# Reading a nanobody interface with a TFIIB-type zinc ribbon protein

Target, a TFIIB-type zinc ribbon-containing protein from Methanomicrobia: MEEDFSIEPDEKMIKVCPVCGNSDLYYEAGGYMGMVYHCKNCGYIGSLVVEANEEMIKKIKEDYRSEKDKKNE

Starting nanobody, numbered sequentially rather than by an antibody scheme: QVQLVESGGGLVQAGGSLRLSCAASGYISDILAVGWFRQAPGKEREGVAAMYIKSDVALYADSVKGRFTISRDKGKNTVYLQMDSLKPEDTATYYCAAIRIERGGGISEHWGQGTQVTVSS

A model of the two together, with the target as the first chain:
Amino acid sequence: MEEDFSIEPDEKMIKVCPVCGNSDLYYEAGGYMGMVYHCKNCGYIGSLVVEANEEMIKKIKEDYRSEKDKKNE
Amino acid sequence: QVQLVESGGGLVQAGGSLRLSCAASGYISDILAVGWFRQAPGKEREGVAAMYIKSDVALYADSVKGRFTISRDKGKNTVYLQMDSLKPEDTATYYCAAIRIERGGGISEHWGQGTQVTVSS
């Protein structure tokens, strides 16, 4: 039925926000603040970005949700 | 203010090991994550490993999986990168960086000044 090769792992690494794990980022270059990423989901502005696959993104999102709930008391 | 100081870099032969340390001081209570990044001359900075502090979840770039281990000492506010089976292509300046979520949801990032790792063939 299926061929015997292993399933292709979801190892596609994409750039995501290091805070919330969202990929809706834009990169600003040459502006007043220099070269920075903007996250449209959580409002992060900074020079850091994480390259992550789907599994990593899930864990980043879980930690963010937990920390955000804690800070909203 | 958060200050990060890297140490432990140096010159090592291929196949060897180094242990990098990132010591944090100042207002460290709200750190979400600490990561290691590297940049070789003429190349873009790339993520190497990250640890999310609440969950102790560790993430690694594929190029270092199985060779590098990120860990932390909960009592010393220090994050470590154990680098084993080093290759010449691991040669770079290694930086640690931290991200905090402040009260009210503000986000700040903090960088160390970097430590050089050179792996000779």

The site combined a target helix, carrying Met56, Lys59, Ile60, Asp63, Tyr64, Ser66 and Glu67, with a largely nonpolar patch around Pro18, Val19, Tyr44 and Leu48. The binder's CDR2 loop lay along the helix, while CDR3 covered much of the patch. All structures and binding effects described here were computed, and none was measured.

## 1. p.Tyr52Asn + p.Lys54Tyr

Once p.Tyr52Asn + p.Lys54Tyr was made, the predicted interaction was undermined. In CDR2, Tyr52 had hydrogen-bonded to the target's Pro18 backbone and rested against its Ile60, while Lys54 bonded to target Ser66. The variant could not be placed reliably, so its contacts were unknown. The starting sequence remained the working design.

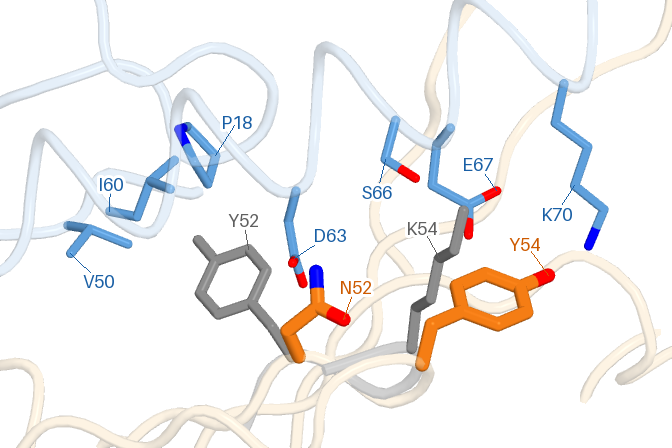
p.Tyr52Asn + p.Lys54Tyr overlaid on the earlier pose, with old side chains gray, new ones orange, and target residues including Pro18, Ile60 and Ser66 blue. The close-ups each come from a single predicted structure, whose polar contacts are dashed; the discussion ignores those that don't recur across predictions.

## 2. p.Lys54Ile + p.Glu109Met

Relative to the working design, p.Lys54Ile + p.Glu109Met was predicted to bind about the same. Ile54 traded the bond to target Ser66 for packing against Asp63 and Glu67 and a backbone hydrogen bond to Asp63. In CDR3, Met109 lost glutamate's hold on target Tyr44 and Leu48. Gain and loss may have cancelled, and neither mutation was kept.

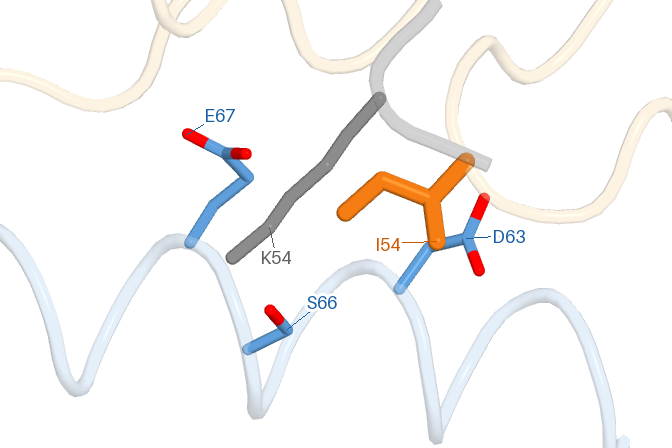
p.Lys54Ile beside target Asp63, Ser66 and Glu67.

## 3. p.Ile53Met + p.Lys54Ile

The binder bearing p.Ile53Met + p.Lys54Ile was predicted to engage the target more tightly. Ile54 again lay against target Asp63 and Glu67, whereas position 53 only grazed Asp63 before and after. The contacts pointed toward Ile54, though its effect was not isolated. Both mutations were carried forward.

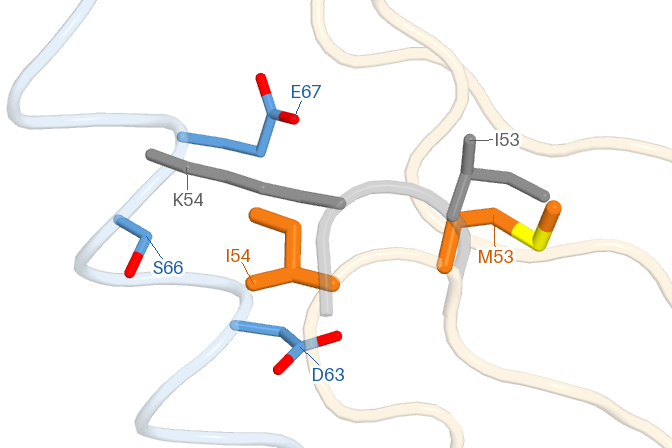
p.Ile53Met + p.Lys54Ile near target Asp63, Ser66 and Glu67.

## 4. p.Val57Leu

For the p.Val57Leu variant, predicted binding improved. Valine in CDR2 had touched target Met56 and Lys59, and leucine, one carbon longer, also reached Ile60. It probably filled this greasy stretch of helix more completely, and it joined the working design.

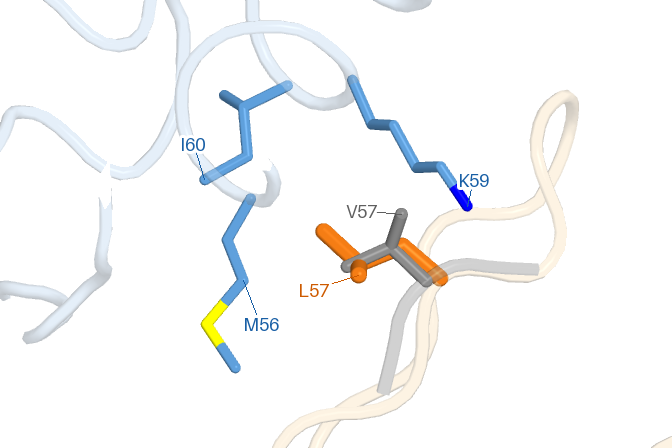
p.Val57Leu with target Met56, Lys59 and Ile60.

## 5. p.Tyr52Asp + p.Leu57Ile

With p.Tyr52Asp + p.Leu57Ile, modelled binding was greatly diminished. Both original residues had contacted target Ile60, and no dependable complex emerged without them. Aspartate plausibly brought an unwelcome charge near target Asp63, but isoleucine's different branching could also have contributed. The pair was dropped.

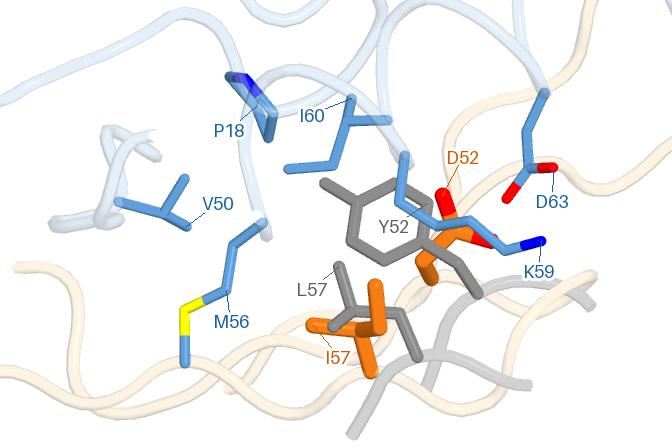
p.Tyr52Asp + p.Leu57Ile among target Pro18, Met56, Ile60 and Asp63.

## 6. p.Met53Tyr + p.Arg103Tyr

Introducing p.Met53Tyr + p.Arg103Tyr left predicted affinity about the same. Before and after, position 53 merely brushed target Asp63, and CDR3 position 103 brushed target Lys71. Both seemed too peripheral for a ring to add much, and the working design stood.

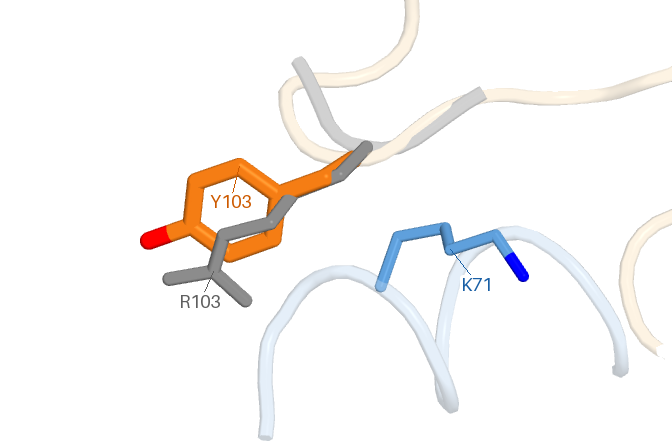
p.Arg103Tyr near target Lys71.

## 7. p.Tyr52Ile + p.Ile54His

Once p.Tyr52Ile + p.Ile54His was made, the computed interaction was severely undermined. No trustworthy pose remained, and the pair was discarded. Isoleucine is hydrophobic but lacks the reach and hydroxyl of Tyr52, which had bonded to target Pro18. Replacing Ile54, which had lain along the target helix, may also have mattered.

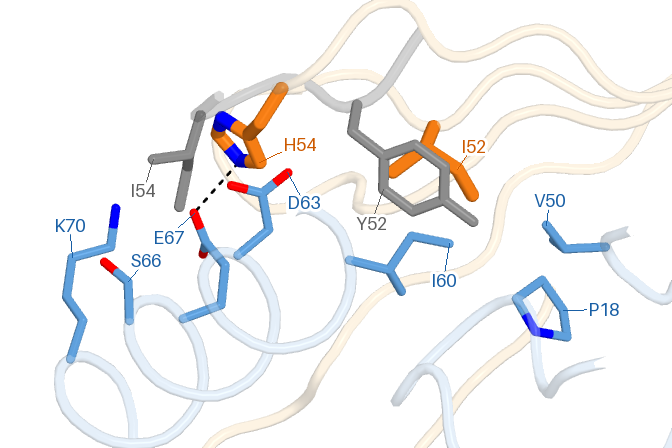
p.Tyr52Ile + p.Ile54His with target Pro18, Ile60, Asp63 and Glu67.

## 8. p.Asp30Lys + p.Tyr52Trp

Relative to the working design, p.Asp30Lys + p.Tyr52Trp was predicted to bind better. Trp52 retained the hydrogen bond to the target's Pro18 backbone and the packing against Ile60 and Asp63, while its broader ring also covered Pro18 and Val50. In CDR1, Lys30 gave up a salt bridge to target Lys71 but replaced a like-charge encounter with Glu67 by packing against it. Either could explain the gain, and both were kept.

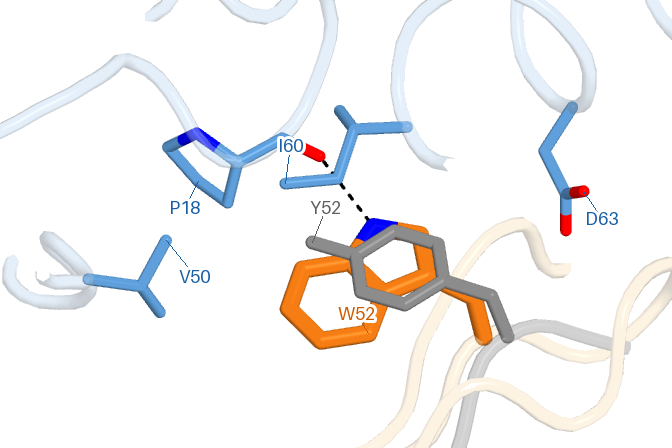
p.Tyr52Trp amid target Pro18, Val50, Ile60 and Asp63.

## 9. p.Ile101Ser

The binder bearing p.Ile101Ser was predicted to engage the target far less tightly. Ile101 in CDR3 had leaned on target Tyr64 and Glu67, whereas serine scarcely reached Glu67. A small polar group apparently could not replace that nonpolar cover, so isoleucine stayed.

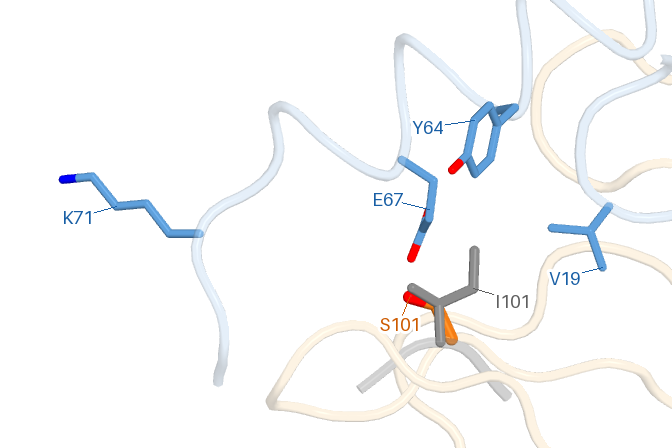
p.Ile101Ser beside target Tyr64 and Glu67.

## 10. p.Ser55Pro + p.Leu57Ser

For the p.Ser55Pro + p.Leu57Ser variant, predicted binding deteriorated sharply. Ser55 in CDR2 had hydrogen-bonded to target Asp63 through both side chain and backbone, and proline has neither a hydroxyl nor a backbone NH to donate. Serine at 57 also removed leucine's bulk. No credible pose was found, and neither mutation was retained.

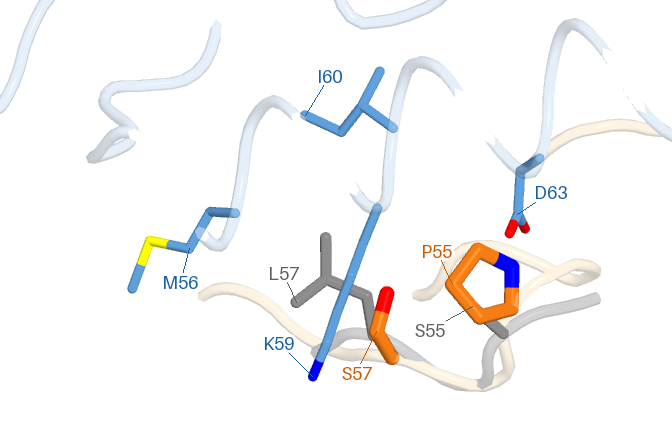
p.Ser55Pro + p.Leu57Ser overlaid on the earlier pose, with target Met56, Lys59, Ile60 and Asp63.

## 11. p.Ile54Asn + p.Arg103Glu

With p.Ile54Asn + p.Arg103Glu, modelled binding was diminished. Asn54 gained hydrogen bonds to target Glu67 and Lys70 but stopped packing against Ser66 and Glu67. Exposed hydrogen bonds compete with water and may have repaid little. Glu103 remained marginal, though it added negative charge facing an acidic target. The pair was set aside.

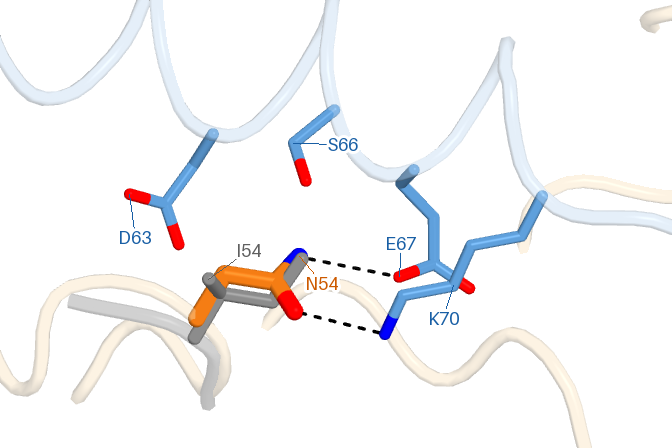
p.Ile54Asn with target Asp63, Ser66, Glu67 and Lys70.

## 12. p.Leu32Ile + p.Leu57Tyr

Introducing p.Leu32Ile + p.Leu57Tyr lowered predicted affinity. In CDR1, Ile32 still touched target Val19 but exchanged Asp63 for Glu67. Tyr57 lost target Ile60 despite its size, suggesting that shape mattered more than bulk there. The blame could not be divided, and both leucines stayed.

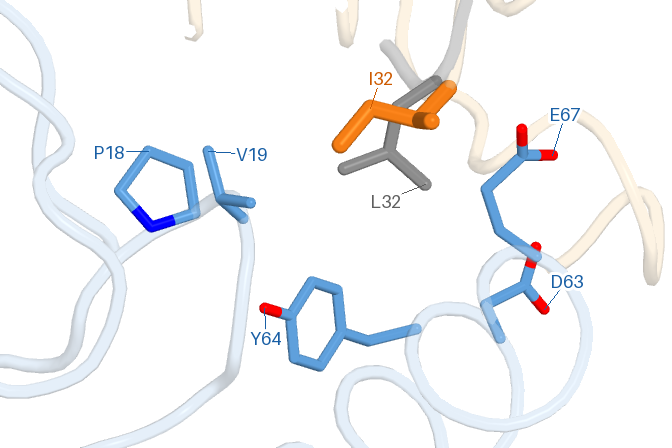
p.Leu32Ile near target Val19, Asp63 and Glu67.

## 13. p.Ile99Tyr + p.Ile101Val

Once p.Ile99Tyr + p.Ile101Val was made, the predicted interaction was strengthened. In CDR3, Tyr99 kept target Tyr44 and Leu48 but released Pro18 and Val19, while Val101 preserved the packing against target Tyr64 and Glu67. Elsewhere, binder Leu32 and the Gly105 backbone gained contact with target Tyr64, and binder Lys30 bonded to target Asn72, although binder Glu109 let go of Tyr44. The benefit may have come from the loops resettling. Both mutations were adopted.

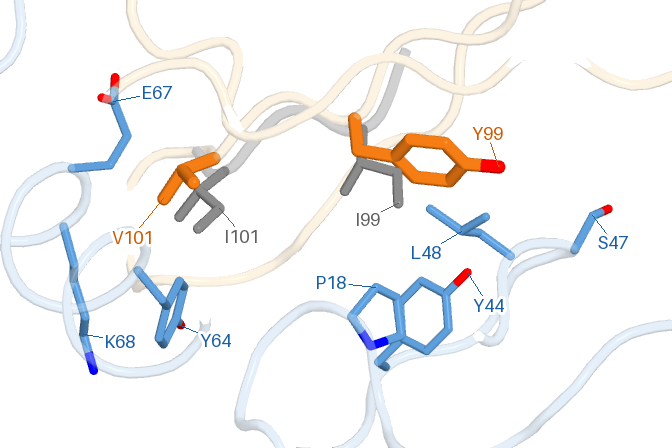
p.Ile99Tyr + p.Ile101Val with target Tyr44, Leu48, Tyr64 and Glu67.

## 14. p.Ser55Asn

Relative to the working design, p.Ser55Asn was predicted to bind far worse. The variant had no convincing placement on the target. Asparagine can donate hydrogen bonds, but it probably did not fit the close geometry that let serine hold target Asp63. Serine was retained.

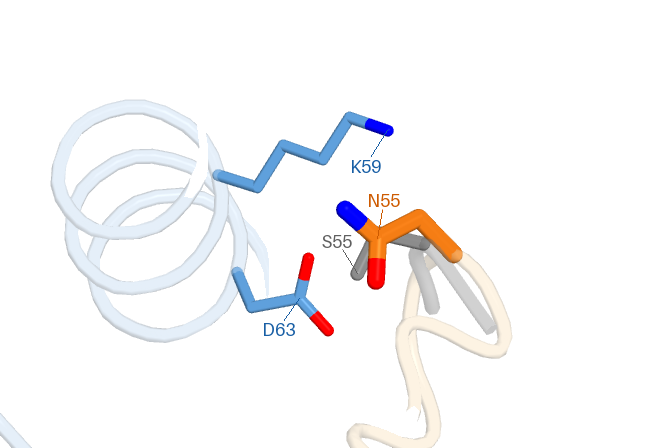
p.Ser55Asn overlaid on the earlier pose, beside target Lys59 and Asp63.

## 15. p.Leu57Val

The binder bearing p.Leu57Val was predicted to engage the target much less tightly. Restored in this altered background, valine touched target Lys59 and Ile60 but missed Met56. Binder Lys30 and Leu32 also lost contacts with target Glu67 and Val19, respectively, suggesting a wider shift. Leucine stayed, as variant 4 had also favored.

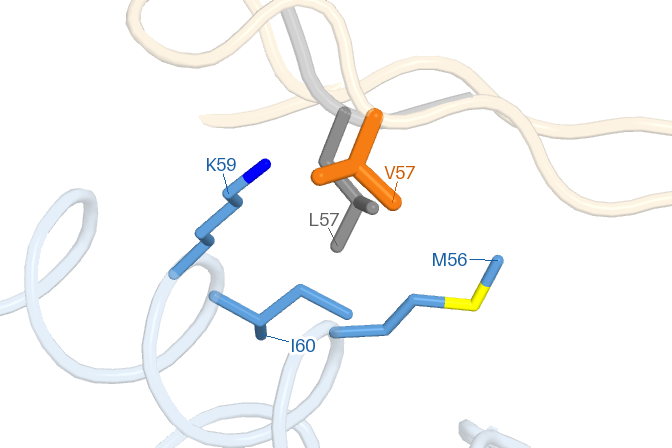
p.Leu57Val with target Met56, Lys59 and Ile60.

## 16. p.Ile107Phe

For the p.Ile107Phe variant, predicted binding deteriorated greatly. Ile107 in CDR3 had spanned target Val19 and Tyr44, but phenylalanine held only Tyr44. Binder Lys30 also lost hydrogen bonds to target Glu67 and Asn72. The rigid ring may have nudged the binder out of position, and it was not kept.

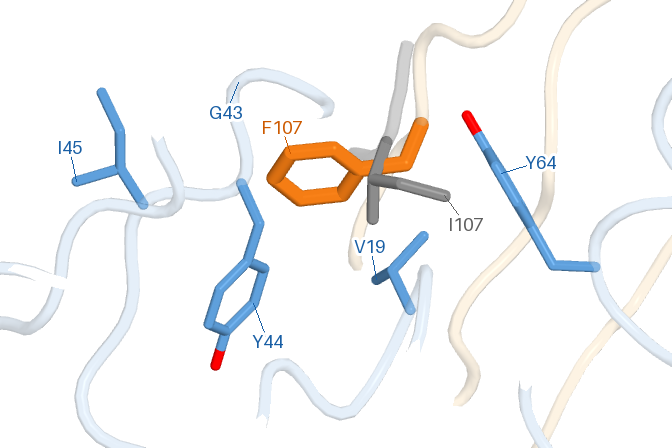
p.Ile107Phe beside target Val19 and Tyr44.

## The resulting design

Variant 13 was the best overall, with a confidently modelled interface and far better predicted binding than the start. It carried p.Asp30Lys + p.Tyr52Trp + p.Ile53Met + p.Lys54Ile + p.Val57Leu + p.Ile99Tyr + p.Ile101Val.

Final sequence: QVQLVESGGGLVQAGGSLRLSCAASGYISKILAVGWFRQAPGKEREGVAAMWMISDLALYADSVKGRFTISRDKGKNTVYLQMDSLKPEDTATYYCAAYRVERGGGISEHWGQGTQVTVSS

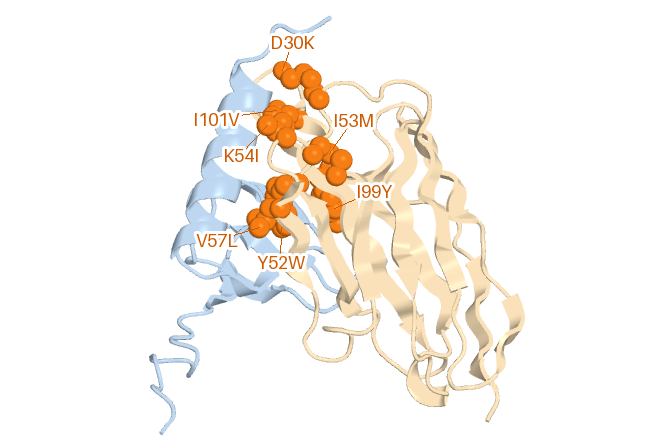
The whole final complex, with the target pale blue, the binder pale orange and side chains differing from the start as orange spheres.

## What the target wants from a binder

In CDR2, the predictions favored a large aromatic hydrogen-bond donor at 52, bridging the target's Pro18 and Ile60. Along the helix, they favored isoleucine at 54, a compact serine at 55 to hold target Asp63, and leucine at 57 across target Met56, Lys59 and Ile60.

In CDR3, they favored a branched nonpolar residue at 101 against target Tyr64, isoleucine at 107 across target Val19 and Tyr44, and tyrosine at 99 when paired with Val101. In CDR1, the best design had Leu32 on target Val19 and Lys30 beside target Glu67. Binder positions 53 and 103 appeared peripheral.

The clearest things to avoid, each predicted to be costly alone, were asparagine at 55, valine at 57, serine at 101 and phenylalanine at 107. Every variant lacking an aromatic ring at 52 also fared worse, though each carried a second mutation. Overall, the predictions favored well-fitted nonpolar packing around a few precisely placed hydrogen bonds.